# Designing a helical minibinder against EXO84

This site on exocyst complex component EXO84 from Smittium culicis mixes exposed hydrophobic side chains with charged residues and open backbone groups, spread over strands and loops. A binder has to cover the greasy patches without stranding the polar groups between them.

Target sequence: MTVQNQQNMYTSQMNRLWSTIEGSQRLLPFSPNRHIIGTAKKIEELSPLNFQFRQFIQAVILNDSLLIVAIRKRGNYSNSVLVADRCMRINEITIVQLEEAPQLGELIKIINKAESYLLRFSNKSSKAEFLSLFEKAISSSGGLSSPAFQGSCL

The starting minibinder, 76 residues long, meets the site with two helices: DREFEEEYEEVMRNLERELRDDFRLELRRRGLSEDDDSPEARRIKEDYPRGKRMLARWGDQIAPALRARLERRRRQ

In silico complex, binder last:
Amino acid sequence: MTVQNQQNMYTSQMNRLWSTIEGSQRLLPFSPNRHIIGTAKKIEELSPLNFQFRQFIQAVILNDSLLIVAIRKRGNYSNSVLVADRCMRINEITIVQLEEAPQLGELIKIINKAESYLLRFSNKSSKAEFLSLFEKAISSSGGLSSPAFQGSCL
Amino acid sequence: DREFEEEYEEVMRNLERELRDDFRLELRRRGLSEDDDSPEARRIKEDYPRGKRMLARWGDQIAPALRARLERRRRQ
Repeated sequence: MTVQNQQNMYTSQMNRLWSTIEGSQRLLPFSPNRHIIGTAKKIEELSPLNFQFRQFIQAVILNDSLLIVAIRKRGNYSNSVLVADRCMRINEITIVQLEEAPQLGELIKIINKAESYLLRFSNKSSKAEFLSLFEKAISSSGGLSSPAFQGSCL
Repeated sequence: DREFEEEYEEVMRNLERELRDDFRLELRRRGLSEDDDSPEARRIKEDYPRGKRMLARWGDQIAPALRARLERRRRQ
């Protein structure tokens, strides 16, 4: 695959993301090498206060960023819209696997500057998939893999 | 390592502030204040110290993850 063909694929990916996820272009503007590594779905965001369910989200992992996408309903119908909630740079994210609370499920805490997210995955396989995508993103940014996941199983 | 200790302390302060902000927001959403003594207000007030204890326990897991990120940054 030539460099120009790869750039065309990346641009096509990003155009589809921008058209599918409301507000995503503002948080993830054009960048020459920006592309999607993968998307983790069916993630629950939990309250850090009482660990209760807040909302369903998706995590779009790109080579340089992690986009948190909220699933929201519009009007009185069951139609759902994907809305970009937060965008974080891969190299600024601290990923913490929380193993001391198994009764709460499969948890990951994401820390980015002054913000954090407490995420619950449906099972160990889904959590492992997310961590694998994040590891690929680290590798794409030119950093060493694996040691960035302290306490990591991956 | 002074850089790590400073960043760890800042991270923990930010997480505690985030927790306090969530506590206040939860009260406000229900039209309650910290002075309210209703069962609903008491439940939320009990959540806050419990959340703080859990955050403190997770500090042992946060520290090595933060150190790994800082080492990744140094290589770039």

All structures and changes in binding described here come from computation, with none measured experimentally. Each candidate adds mutations to the working design, the best binder so far.

1. R69K, R72Q and R75V together rank lower than the start. Binder Lys69 trades arginine's hydrogen bond to target Thr94 for bonds to the backbone of target Asn91 and Ile93. Binder Gln72 loses arginine's bond to the target Ile93 backbone and only grazes target Ile138. Position 75 makes no steady contact either way, so the arginines at 69 and 72 are probably the costly losses.

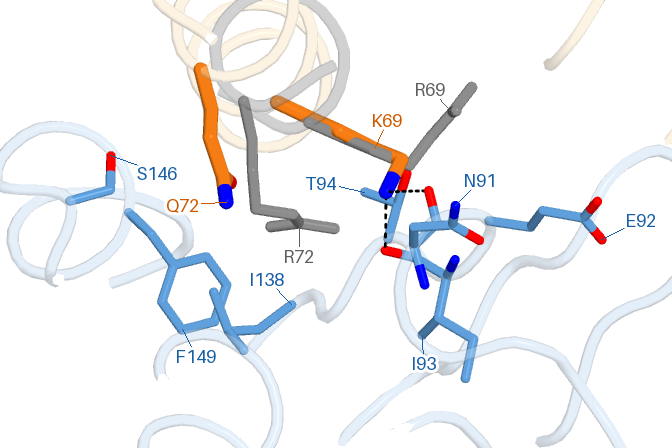
R69K and R72Q near target Ile93, Thr94 and Ile138, with old side chains gray, new ones orange and target residues blue. The close-ups each come from a single predicted structure, whose polar contacts are dashed; some don't hold up in repeat predictions, and the text doesn't count them.

2. With E18I, D47E and R75M, the modelled interface deteriorates sharply, and no reliable pose emerges. In the working design, Glu18 hydrogen-bonds to target Ser116, including its backbone, and binder Asp47 bonds to target Asn50. Isoleucine's side chain cannot form such bonds, a plausible cause, although lengthening residue 47 may contribute.

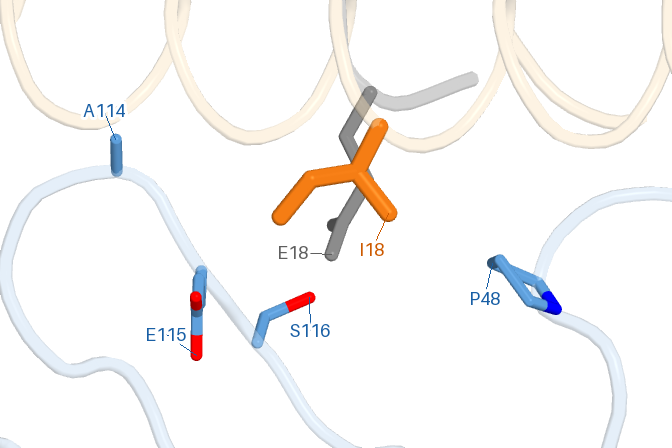
E18I overlaid on the earlier pose, beside target Glu115 and Ser116.

3. D22S with Y48R ranks far lower and cannot be placed with confidence. Serine lacks the charge for binder Asp22's salt bridge to target Arg54, while arginine brings a charge to where binder Tyr48 rests against target Leu49. Either could explain the drop.

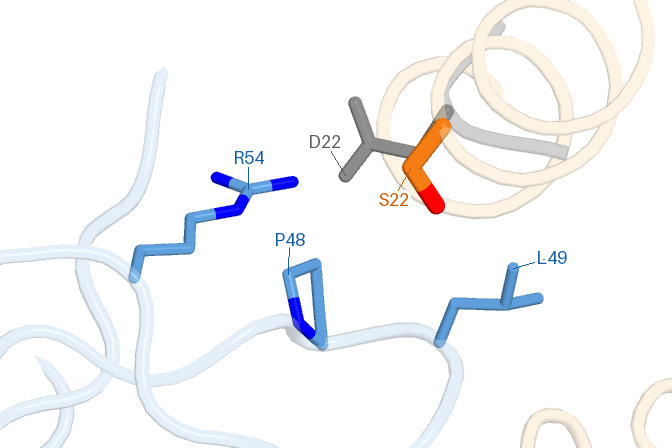
D22S overlaid on the earlier pose, near target Pro48, Leu49 and Arg54.

4. Q61F and R72Q make the modelled interface deteriorate greatly, leaving the pose uncertain. Binder Gln61 lies against target Leu98 and Glu100, on a loop where a rigid ring may fit poorly. R72Q accompanies a milder loss in candidate 1, which casts suspicion on the phenylalanine without isolating it.

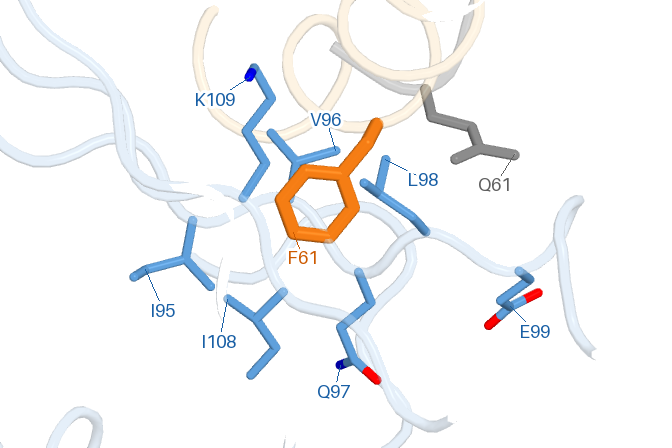
Q61F overlaid on the earlier pose, near target Val96, Leu98 and Glu99.

5. The candidate carrying Q61N and L66W ranks far lower. Binder Leu66 only brushes target Thr94, and a bulky tryptophan might crowd that strand. Asparagine could also alter the contact with target Leu98, but there is no dependable pose to check either idea.

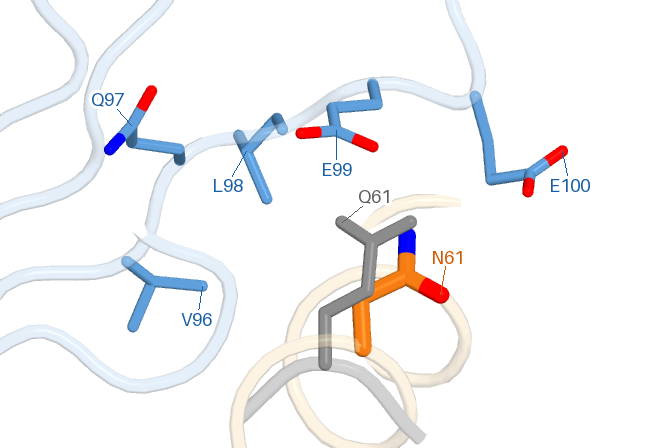
Q61N overlaid on the earlier pose, beside target Leu98, Glu99 and Glu100.

6. With D22E and L66V, the modelled interface improves, and both mutations enter the working design. Binder Glu22 keeps the contact with target Pro48 and the salt bridge to target Arg54, while binder Val66, like leucine, hardly reaches target Thr94. Elsewhere, binder Leu15 gains contact with target Ile111, and binder Glu18 with target Glu115. The longer acid may let the first helix settle better, though the two mutations' effects cannot be separated.

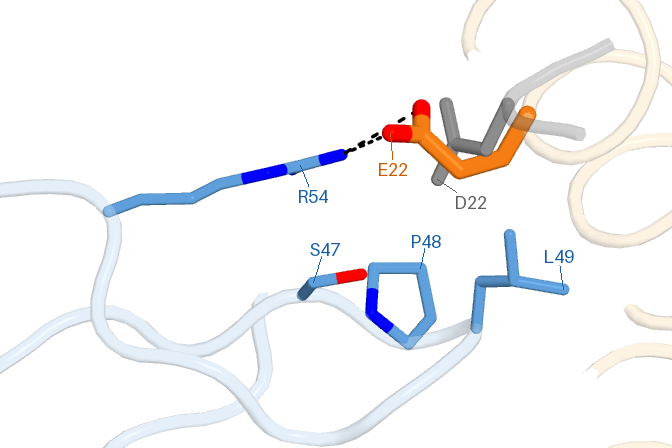
D22E beside target Pro48, Leu49 and Arg54.

7. E10R, L15E and E18Q leave the ranking essentially unchanged and are not kept. Binder Glu15 exchanges leucine's packing against target Lys109 and Ile111 for a salt bridge to that lysine and a hydrogen bond to target Ser116. Binder Gln18 preserves the bonds to that serine, suggesting that hydrogen bonding matters more than charge there. Binder Arg10 only skims target Lys113. The polar gains may simply offset the lost packing.

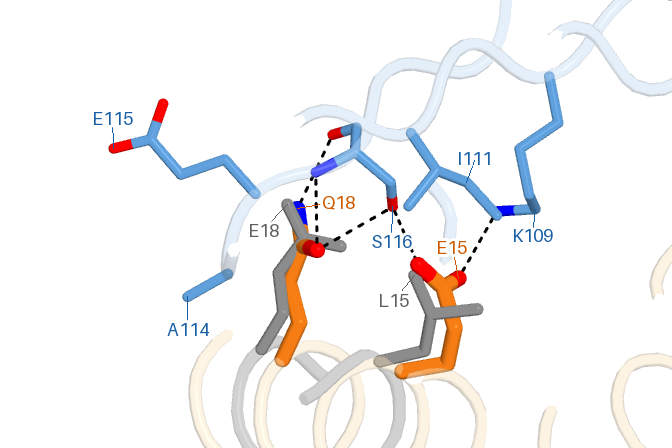
L15E and E18Q among target Lys109, Ile111 and Ser116.

8. Combining E18R, V66A and R69I ranks far lower, with no trustworthy pose. Isoleucine cannot reproduce binder Arg69's hydrogen bond to target Thr94, and arginine cannot accept hydrogen bonds from target Ser116 as binder Glu18 can. Polar anchors on both helices are therefore probably disturbed, while alanine trims a marginal contact.

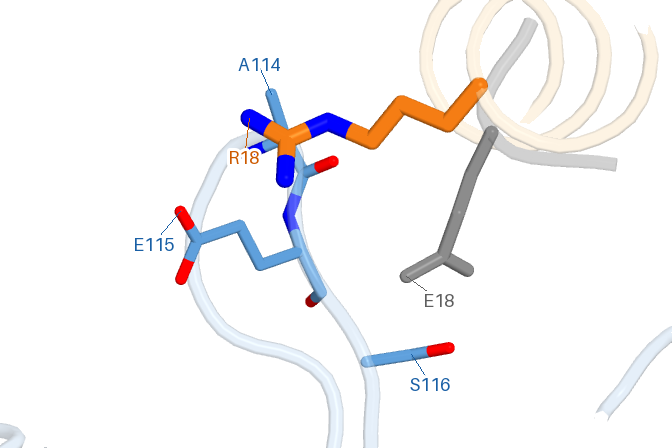
E18R overlaid on the earlier pose, beside target Ala114, Glu115 and Ser116.

9. Under L19W and R69Y, the modelled interface deteriorates severely. Binder Leu19 sits against target Pro48 and Leu49, where tryptophan may be too large. Tyrosine may also lack the flexibility with which binder Arg69 reaches target Thr94. The new pose is too uncertain to tell.

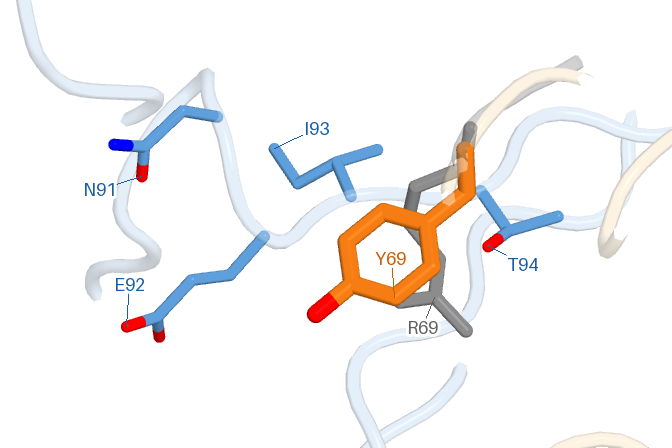
R69Y near target Glu92, Ile93 and Thr94.

10. E22K, D47N and R72K rank far lower and give no settled pose. Lysine at binder position 22 would face target Arg54 with a like charge, the most obvious liability. The other mutations may disturb binder Asp47's contact with target Leu49 and binder Arg72's bond to the target Ile93 backbone.

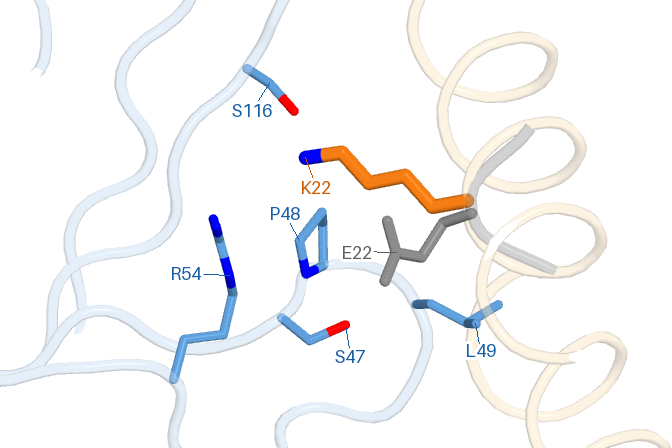
E22K near target Pro48, Leu49 and Arg54.

11. With E10R, G51A and Q61D, the candidate ranks higher and becomes the working design. Binder Ala51 adds a methyl group against target Leu49, which glycine scarcely reaches. Binder Asp61 retains glutamine's contact with target Leu98 and its bond to the target Glu99 backbone, and adds a bond to the target Glu100 backbone. Binder Met54 and Trp58 also gain contact with target Ala101, while binder Arg10 has no steady partner. These gains apparently outweigh having binder Asp60 and Asp61 close to the negative charge of target Glu100.

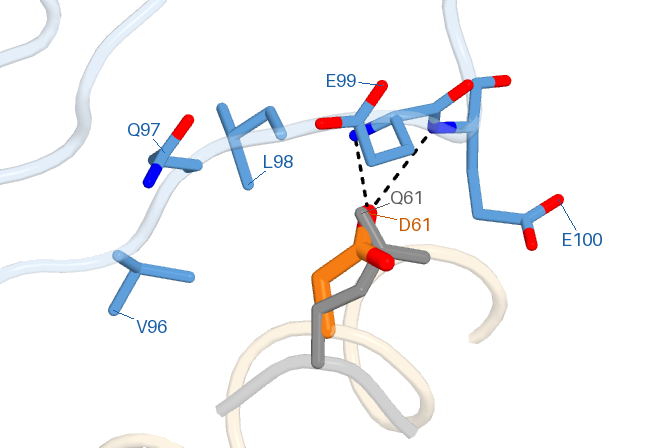
Q61D beside target Leu98, Glu99 and Glu100.

12. E18L and I62N cause the modelled interface to deteriorate steeply, and the binder's placement becomes unreliable. Leucine removes the group that bonds to target Ser116, while asparagine puts a polar amide where binder Ile62 covers target Val96. Each mutation seems mismatched to its surroundings.

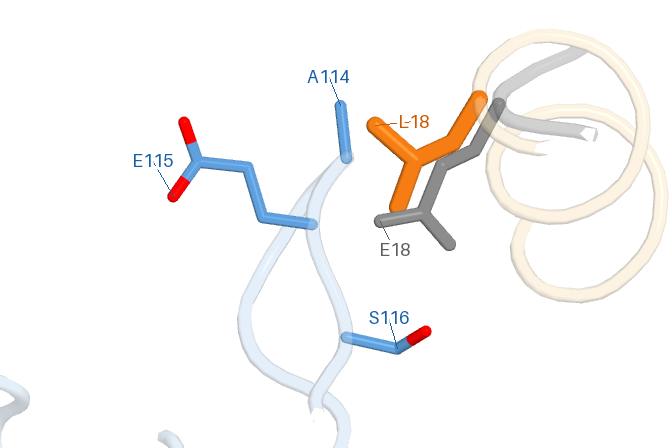
E18L overlaid on the earlier pose, near target Ala114, Glu115 and Ser116.

13. L19I with D61E ranks about level, so the working design stands. Binder Ile19 makes only glancing contact with target Pro48 and Leu49. That leucine gains contact with binder Glu22 and Phe23 but loses binder Tyr48. Binder Glu61 keeps the backbone bond to target Glu99 and swaps the one to target Glu100 for packing. The exchanges appear to cancel.

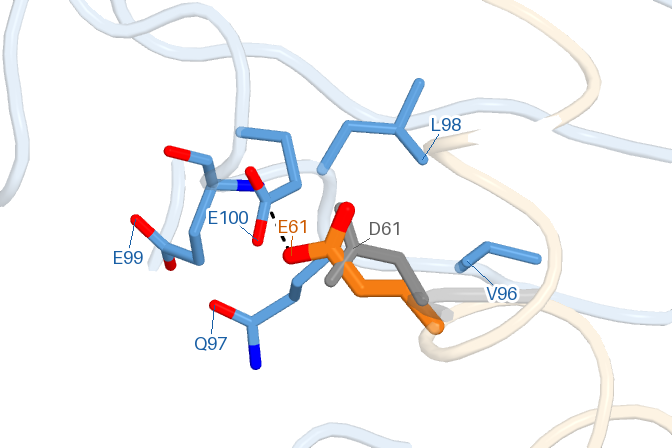
D61E alongside target Leu98, Glu99 and Glu100.

14. Together, Y48V, D61R and A65T rank far lower, without a credible pose. Arginine might seem suited to target Glu99 and Glu100, but binder Asp61 bonds to their backbone, probably as an acceptor, a role arginine cannot fill. Valine may also cover target Leu49 less well, and threonine may crowd target Val96.

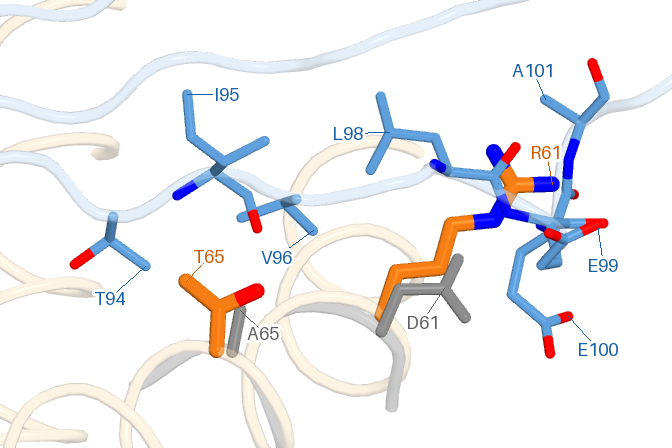
D61R and A65T overlaid on the earlier pose, near target Val96, Glu99 and Glu100.

15. With A51R and M54Y, the modelled interface deteriorates heavily. Binder Ala51 lies against target Leu49, and binder Met54 against target Phe51 and Ala101. Larger, more polar replacements plausibly overfill this hydrophobic region, though their contacts cannot be assigned reliably.

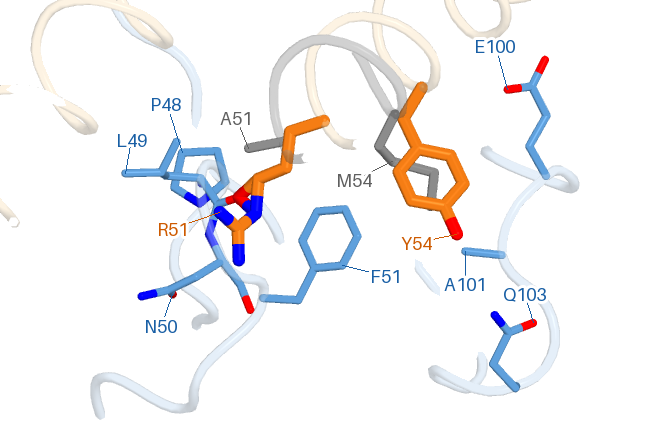
A51R and M54Y near target Leu49, Phe51 and Ala101.

16. Y48M and W58N rank far lower, with the pose unresolved. Binder Trp58 spans target Phe51, Leu98, Glu100, Ala101 and Leu118, a mostly hydrophobic surface that a small amide is unlikely to cover. Replacing binder Tyr48 beside target Leu49 may add to the loss.

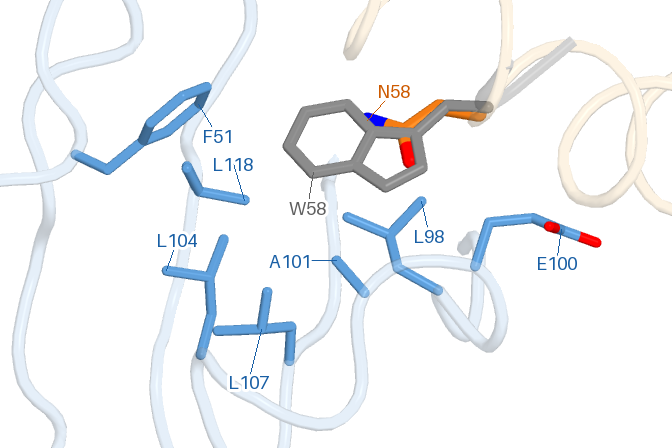
W58N overlaid on the earlier pose, among target Phe51, Leu98 and Leu118.

17. Given A51Q and W58R, the modelled interface deteriorates sharply and no convincing pose remains. Arginine is long, but it would bring a charge into the patch that tryptophan's ring covers. Glutamine may also be too large beside target Leu49, so neither mutation takes sole blame.

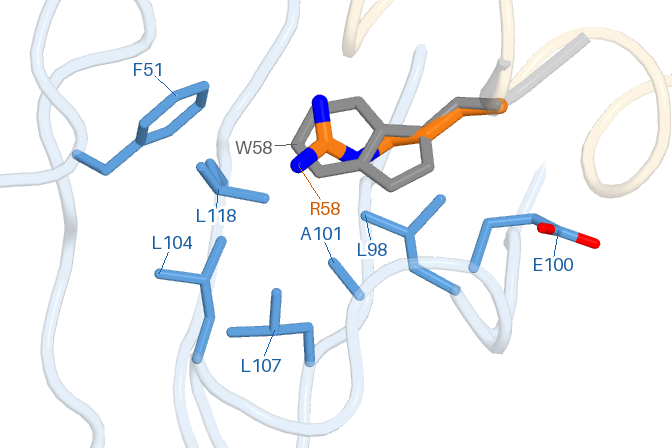
W58R overlaid on the earlier pose, among target Phe51, Leu98 and Leu118.

The best design overall is candidate 11, which carries E10R, D22E, G51A, Q61D and L66V. It ranks higher than the start, and its interface is predicted with confidence.

Final sequence: DREFEEEYERVMRNLERELRDEFRLELRRRGLSEDDDSPEARRIKEDYPRAKRMLARWGDDIAPAVRARLERRRRQ

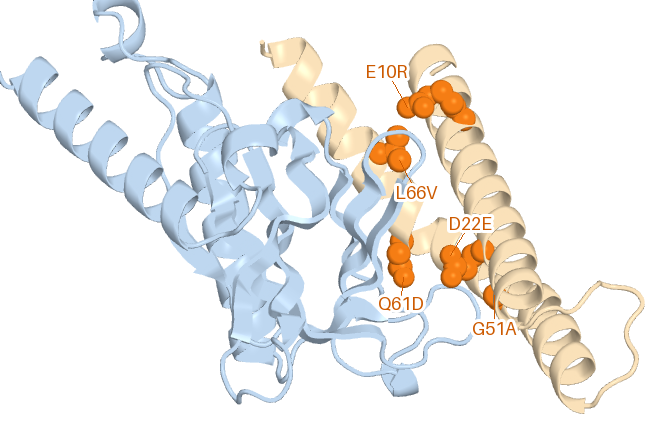
The final complex, with the target pale blue, the binder pale orange and side chains that differ from the start as orange spheres.

The predictions favor a hydrophobic center: binder Trp58 and Met54 over target Phe51 and its neighbors, binder Leu19, Tyr48 and Ala51 around target Leu49, and binder Ile62 and Ala65 on target Val96. Around it, they favor polar anchors. These are glutamate or glutamine at binder position 18 for target Ser116, glutamate at 22 for target Arg54, an acid at 61 for the backbone around target Glu99, and arginines at 69 and 72 for target Thr94 and Ile93.

Because every candidate combines mutations, these preferences are inferences. The predictions argue against hydrophobic residues at binder position 18, positive charge at 18, 22 or 61, polar replacements at 58 or 62, and bulky side chains at 19, 51 or 66.